The target is 7,8-dihydroneopterin aldolase from *Planctobacterium marinum*, with the sequence: MDKIIINGLLIDTIIGVYDWEREKSQRVILNLVLKTDLNLPMQSDNVADTIDYAAIVQRIEKLAEQHRPELLERFAELIFADLFSLFPLTEIQLQILKPDILQQVDTIGIEITRTRELYVPKGVKG
The starting binder is a nanobody, numbered sequentially from its first residue: QVQLQQSGGGLVQAGGSLRLSCAASGRTDDILNMGWFRQAPGKEREFVGGITWATGDTTYADSVRGRFTISRDDAKATVYLQMNSLKPEDTAVYYCATLVFNPDGTPYGVKWIWGQGTQVTVSS
Every structure here is computed rather than measured, and so is every verdict on binding, which rests on how a structure prediction model rates the interface.

The first design carries two mutations, A54Q in CDR2 and F101D in CDR3. In the starting binder, Ala54 only grazes the target's Leu63, Gln66, His67 and Leu78, while Phe101 lies against the target's Arg74 and Glu77. It is through A54Q and F101D that the binder is modified, and its predicted affinity for the target falls steeply. The model no longer places the binder with confidence, so no new contacts can be read. One likely factor is charge, since Asp101 would sit near the target's Glu77, but the two mutations are not separated. The starting binder remains the current lead.

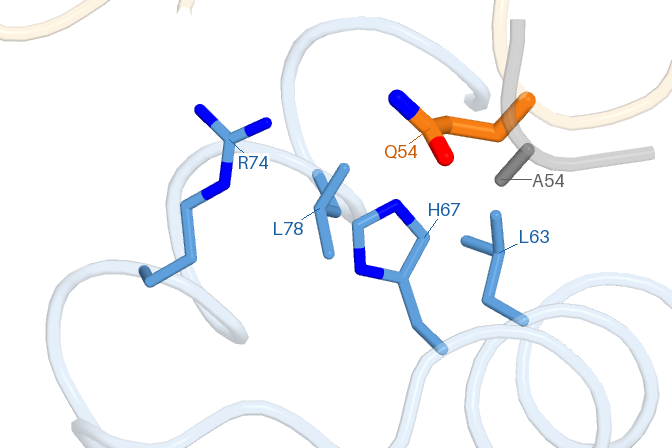
The binder's A54Q mutation near Leu63, His67, Arg74 and Leu78 of the target, with the old side chain gray, the new one orange and the target's residues blue. Only one of the repeated predictions is pictured each time, with dashes for its possible hydrogen bonds; only those that persist from model to model count as bonds in the text.

The next design changes CDR3 alone, with V110P. Val110 of the binder packs against the target's Glu77 and Tyr119. It is the V110P variant whose binding to the target is assessed here, and that binding is predicted to be stronger than that of the current lead. Pro110 keeps Tyr119 but gives up Glu77, and the binder's Tyr108 moves from Leu71 and Glu73 to the target's Arg114. These contacts do not by themselves explain the gain; proline's stiffness may help to hold the loop in shape. This variant becomes the current lead.

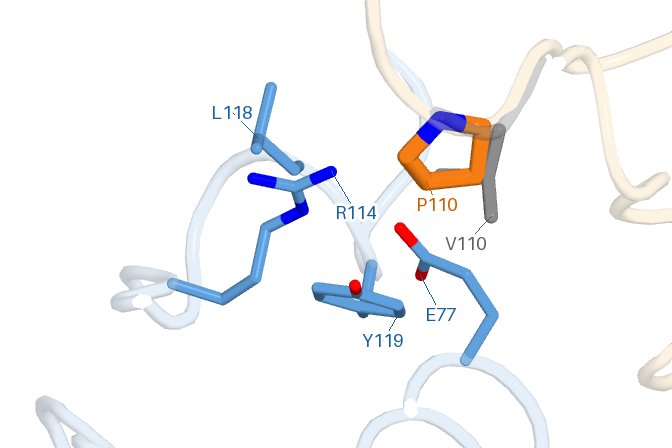
The binder's V110P mutation near Glu77, Arg114, Leu118 and Tyr119 of the target.

Four mutations follow together: A54G and T59I in CDR2, L99M and F101P in CDR3. In the current lead, Ala54 packs on the target's His67, Thr59 lightly meets Ser85 and Leu86, Leu99 packs on Tyr119, and Phe101 covers Leu71, Glu73, Arg74 and Glu77. Taken together, these changes may well leave the binder holding the target much less tightly than the current lead, by the model's estimate. The predicted complex loses its definition. The loss of the aromatic ring at 101 is a plausible contributor, though any of the four could matter. The lead is unchanged.

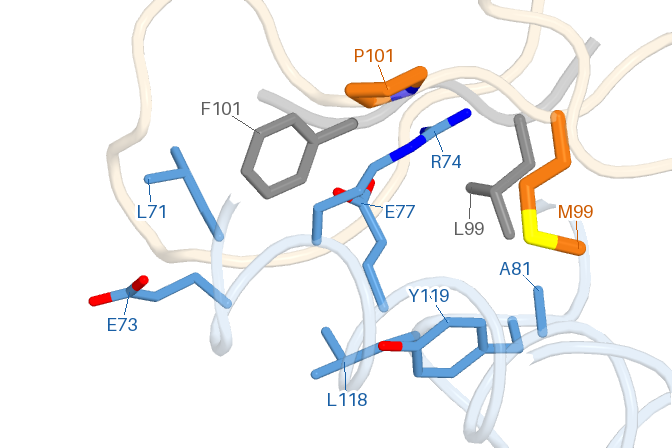
The binder's F101P and L99M mutations near Leu71, Glu73, Arg74, Glu77, Ala81, Leu118 and Tyr119 of the target.

A single mutation in CDR1, L32P, comes next. Leu32 of the binder rests on the target's Glu77 and Leu78. Judged against the current lead, the L32P variant's modelled hold on the target is far looser. No trustworthy placement of the binder survives. Proline is both smaller than leucine and more rigid, and either property may spoil the fit here. The lead stays in place.

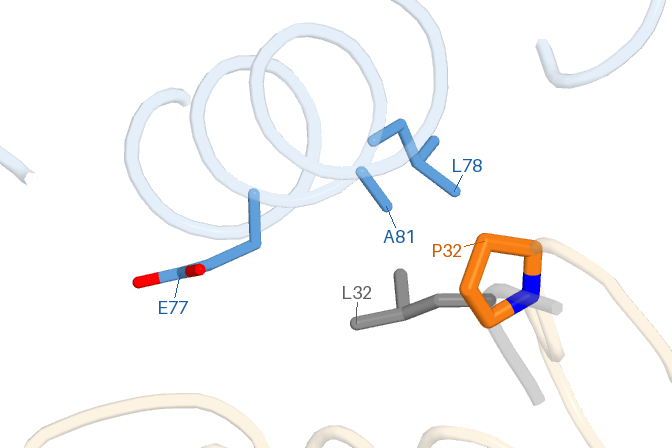
The binder's L32P mutation near Glu77, Leu78 and Ala81 of the target.

The following design combines T52F, T55K and D57Q in CDR2 with Y108N in CDR3. Thr52 slightly touches the target's Arg59, Asp82 and Ser85; Thr55 hydrogen-bonds to Arg59 and packs on Lys62 and Leu63; Asp57 forms salt bridges with Arg59 and Lys62; and Tyr108 packs on Arg114. Flagging T52F, T55K, D57Q and Y108N — predicted to be much looser than the current lead. The interface can no longer be modelled reliably. Lys55 would bring positive charge towards Arg59 and Lys62 just as Asp57's negative charge disappears, which may be part of the cause. The lead is kept.

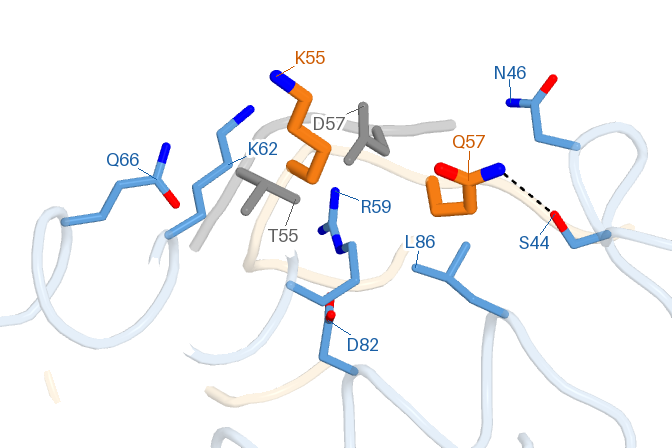
The binder's T55K and D57Q mutations near Ser44, Asn46, Arg59, Lys62, Gln66, Asp82 and Leu86 of the target.

Position 32 in CDR1 changes again, this time through L32A. The leucine still packs on the target's Glu77 and Leu78. It is through L32A that the binder is modified, and its predicted affinity for the target drops sharply. Once more the model finds no dependable arrangement. Alanine is nonpolar like leucine but much smaller, so the missing bulk is the likeliest reason. The lead does not change.

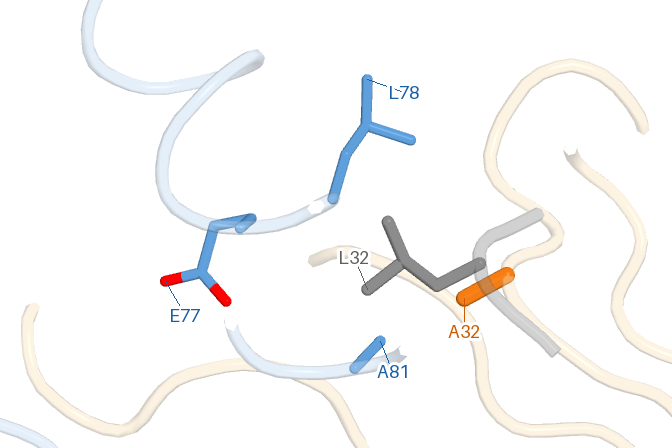
The binder's L32A mutation near Glu77, Leu78 and Ala81 of the target.

In CDR3, F101Y is made alone. Phe101 of the binder covers the target's Leu71, Glu73, Arg74 and Glu77. It is the F101Y variant whose binding to the target is assessed here, and that binding is predicted to be on par with that of the current lead. Tyr101 still packs on Arg74 and Glu77 but leaves Leu71 and Glu73, while the binder's Leu32 adds contact with Ala81. The aromatic ring is retained, which probably accounts for the similar result. With no clear gain, the phenylalanine version remains the lead.

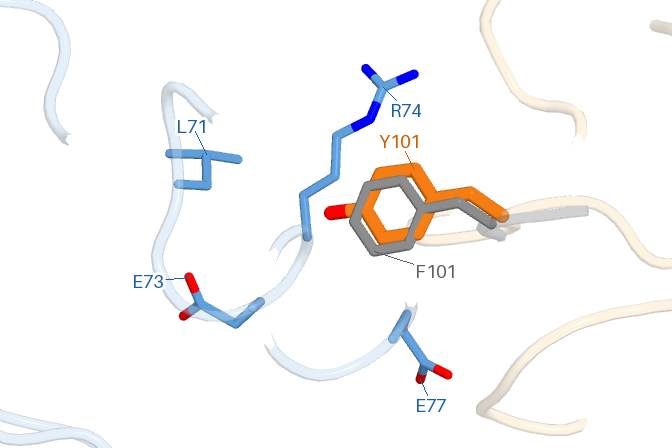
The binder's F101Y mutation near Leu71, Glu73, Arg74 and Glu77 of the target.

The CDR3 mutation P110T is also tested by itself. Pro110 packs on the target's Tyr119. Taken alone, the P110T variant may well bind the target far less tightly than the current lead, according to the prediction. The binder's position becomes uncertain. Threonine brings a polar hydroxyl and lacks proline's rigidity, and either could be unfavorable beside Tyr119. Pro110 is retained in the lead.

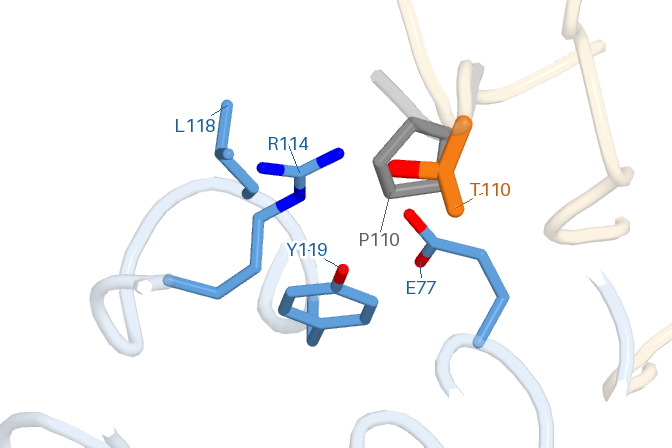
The binder's P110T mutation near Glu77, Arg114, Leu118 and Tyr119 of the target.

Another lone CDR3 mutation, L99F, replaces a leucine that packs on the target's Tyr119. Judged against the current lead, the L99F variant's computed hold on the target is far looser. Its contacts cannot be assigned with any assurance. Phenylalanine is also hydrophobic, so its larger size is the more likely problem. Leu99 stays in the lead.

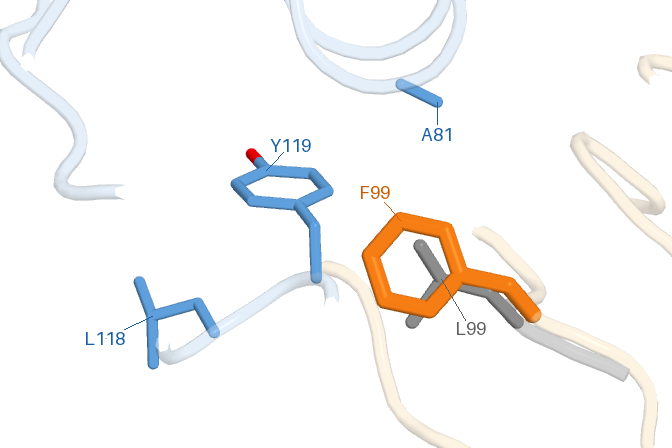
The binder's L99F mutation, laid onto the earlier design's pose, near Ala81, Leu118 and Tyr119 of the target.

The next design joins D57N in CDR2 to L99P, F101I and P110K in CDR3. Asp57 bridges to the target's Arg59 and Lys62, Leu99 and Pro110 both pack on Tyr119, and Phe101 covers Leu71, Glu73, Arg74 and Glu77. Flagging D57N, L99P, F101I and P110K — expected to be much looser than the current lead. The model gives no reliable interface. Losing the charge at 57 and the ring at 101 may both contribute, but the combination cannot assign blame. The lead stands.

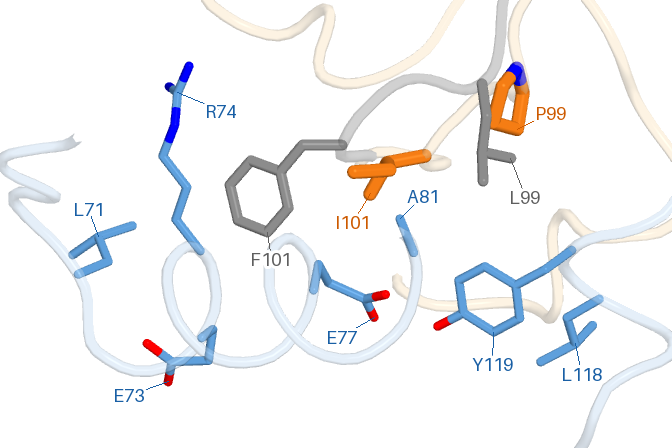
The binder's F101I and L99P mutations, laid onto the earlier design's pose, near Leu71, Glu73, Arg74, Glu77, Ala81, Leu118 and Tyr119 of the target.

N33D in CDR1 is then combined with A54G, T55D and T59Q in CDR2. Asn33 lightly touches the target's Ala81, Ala54 packs on His67, Thr55 hydrogen-bonds to Arg59 and packs on Lys62 and Leu63, and Thr59 grazes Ser85 and Leu86. It is through these four mutations that the binder is modified, and its predicted affinity for the target falls heavily. No interface is resolved. A charged Asp33 beside the nonpolar Ala81 is one plausible fault among several. The lead is again unchanged.

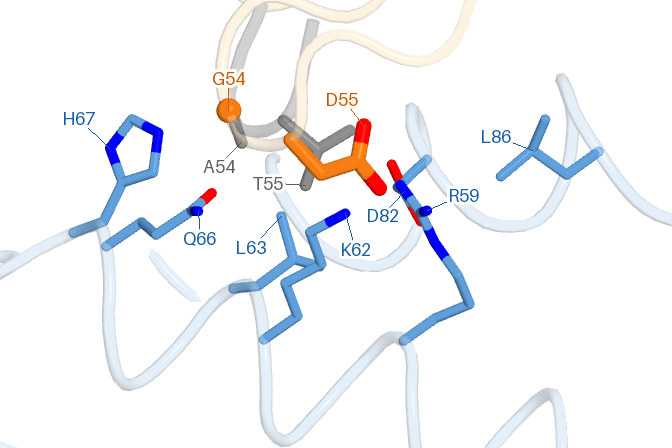
The binder's T55D and A54G mutations, laid onto the earlier design's pose, near Arg59, Lys62, Leu63, Gln66, His67, Asp82 and Leu86 of the target.

Two mutations, N33I in CDR1 and Y108R in CDR3, form the next design. Asn33 has only slight contact with the target's Ala81, and Tyr108 packs on Arg114. It is the N33I and Y108R variant whose binding to the target is assessed here, and that binding is predicted to be stronger than that of the current lead. Ile33 now packs on Ala81 and Tyr119, whereas Arg108 keeps no steady contact. The backbone of the binder's Ala54 gains a hydrogen bond to His67, and its Asp57 comes close to the like-charged Asp82. The added hydrophobic surface at 33 probably helps, although the mutations are not isolated. This variant becomes the current lead.

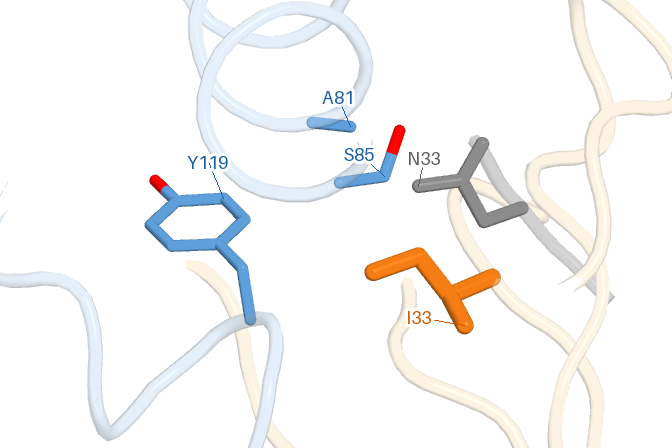
The binder's N33I mutation near Ala81, Ser85 and Tyr119 of the target.

T59Y in CDR2 is paired with F101V in CDR3. Thr59 brushes the target's Ser85, while Phe101 packs on Leu71, Glu73, Arg74 and Glu77. Taken together, the two mutations may well make the binder hold the target less tightly than the current lead, the model suggests. Tyr59 hydrogen-bonds to Ser85 and packs on it and Leu86, but Val101 only skims Arg74. Asp30 of the binder also loses its salt bridge with Arg74. The smaller, non-aromatic side chain at 101 may cost more than Tyr59 gains. The lead is kept.

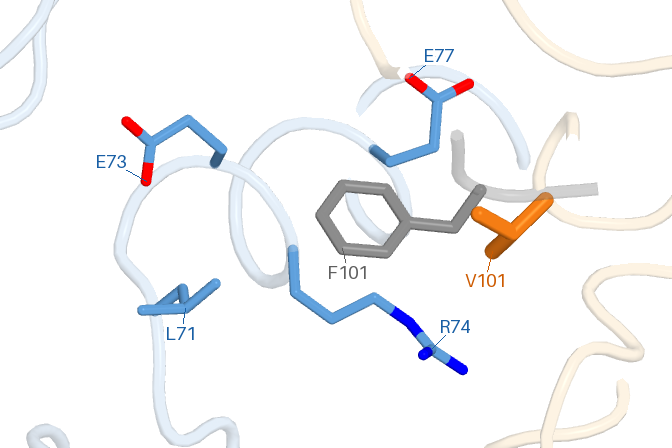
The binder's F101V mutation near Leu71, Glu73, Arg74 and Glu77 of the target.

Next come D30E in CDR1 and P110I in CDR3. Asp30 forms a salt bridge with the target's Arg74, and Pro110 packs on Glu77 and Leu118. Judged against the current lead, the D30E and P110I variant's modelled hold on the target is far looser. Ile110 keeps both neighbors and adds Tyr119, but Glu30 scarcely meets Arg74. The weakened charge pairing is a possible reason, since glutamate is longer than aspartate; the contacts alone hardly explain so large a drop. The lead remains.

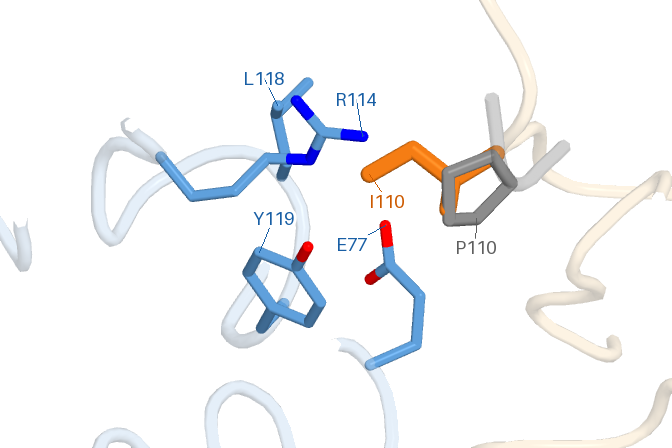
The binder's P110I mutation near Glu77, Arg114, Leu118 and Tyr119 of the target.

The next design combines D29F in CDR1, T52V and D57V in CDR2, and D104S in CDR3. The backbone of Asp29 hydrogen-bonds to the target's Arg74. Thr52 packs on Ala81 and hydrogen-bonds to Ser85; Asp57 bridges to Arg59, packs on Leu86 and lies near the like-charged Asp82; Asp104 has no steady contact. Flagging D29F, T52V, D57V and D104S — predicted to be tighter than the current lead. Phe29 keeps the backbone bond and also packs on Arg74, Val52 packs on Ala81 and Asp82, and Val57 on Ser85 and Leu86. Ser104 remains without steady contact. Relief of the repulsion between Asp57 and Asp82 may contribute, but no single mutation can be credited. This variant becomes the current lead.

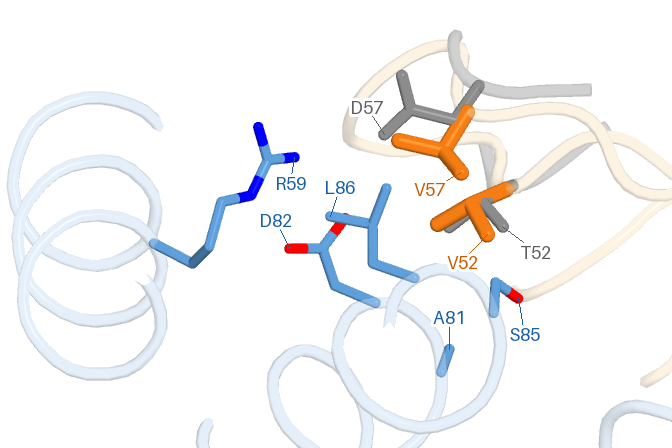
The binder's D57V and T52V mutations near Arg59, Ala81, Asp82, Ser85 and Leu86 of the target.

L32I in CDR1 and F101L in CDR3 are introduced together. Leu32 packs on the target's Glu77, and Phe101 on Leu71, Glu73, Arg74 and Glu77. It is through L32I and F101L that the binder is modified, and its predicted affinity for the target falls. Ile32 keeps Glu77, but Leu101 retains only Arg74 and Glu77, and the binder's Val52 no longer packs on Asp82. The missing aromatic ring at 101 is a likely factor, though the pair is not separated. The lead is unchanged.

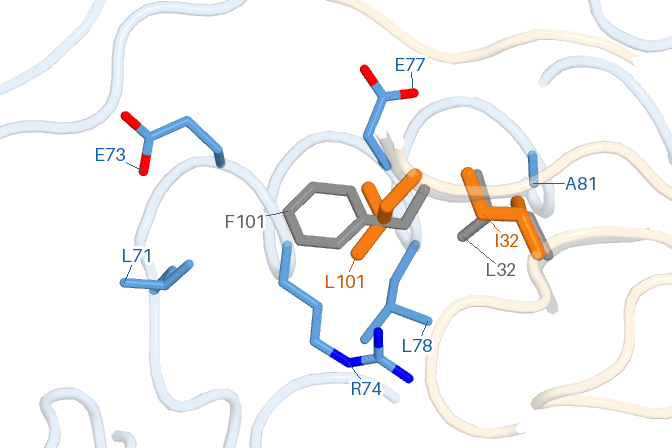
The binder's F101L and L32I mutations near Leu71, Glu73, Arg74, Glu77, Leu78 and Ala81 of the target.

Another combination places I33N in CDR1 alongside P107G, R108Y and P110V in CDR3. Ile33 packs on the target's Ala81 and Tyr119, Pro110 packs on Glu77 and Leu118, and Pro107 and Arg108 make no steady contact. It is this fourfold variant whose binding to the target is assessed here, and that binding is predicted to be much weaker than that of the current lead. The modelled complex is no longer dependable. Replacing Ile33 with a polar residue may remove useful hydrophobic contact, while glycine at 107 could loosen the loop; their separate effects are unknown. The lead keeps its sequence.

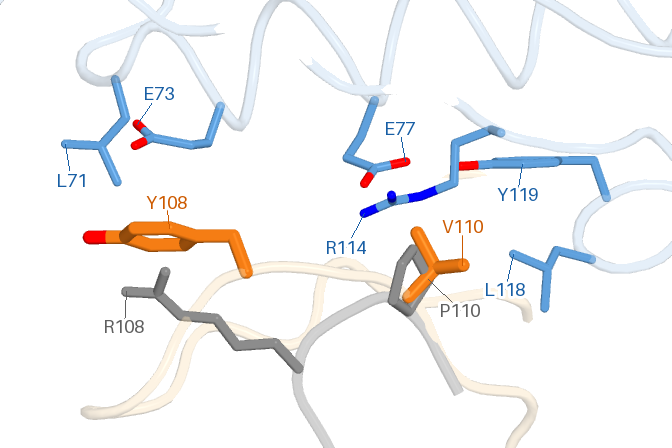
The binder's P110V and R108Y mutations near Leu71, Glu73, Glu77, Arg114, Leu118 and Tyr119 of the target.

The best design overall is therefore the one that introduced D29F, T52V, D57V and D104S, on top of the earlier V110P, N33I and Y108R. Its predicted binding is far stronger than that of the starting nanobody, and its sequence is: QVQLQQSGGGLVQAGGSLRLSCAASGRTFDILIMGWFRQAPGKEREFVGGIVWATGVTTYADSVRGRFTISRDDAKATVYLQMNSLKPEDTAVYYCATLVFNPSGTPRGPKWIWGQGTQVTVSS

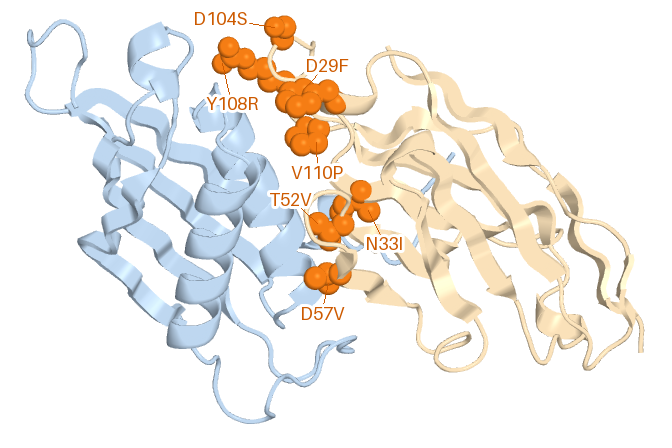
The whole final complex, with the target pale blue, the binder pale orange and the side chains that differ from the start shown as orange spheres.

Taken as a whole, the predictions favor a binder that lays hydrophobic side chains along the target's helical surface around Glu77, Ala81 and Ser85 and against nearby Leu118 and Tyr119. Position 32 favors leucine: alanine and proline each fail alone, while isoleucine is tested only beside F101L. Position 99 also favors leucine, with phenylalanine alone predicted to be much worse. At 101 an aromatic ring suits the surface from Leu71 to Glu77, and phenylalanine and tyrosine perform alike; every non-aromatic replacement accompanies a weaker prediction, but always with other mutations. Proline is favored over valine at 110 in the starting binder, and threonine is strongly disfavored in its place.

Other preferences are less certain. Isoleucine at 33 and valines at 52 and 57 give plausible nonpolar contacts, but each arrives in a successful combination. Asp57 can pair with Arg59 yet also approach Asp82, so its charge has both a benefit and a possible cost. Small Ala54 beside His67 and Thr55 near Leu63 and Asp82 are best left alone until tested singly. The framework residues Phe37, Arg45, Phe47 and Trp114 support the target's loop from Val120 to Val124 and are never varied, so their importance is inferred only from contacts. The predictions advise against trimming Leu32, enlarging Leu99 or putting threonine at 110, and they urge caution about giving up the aromatic ring at 101.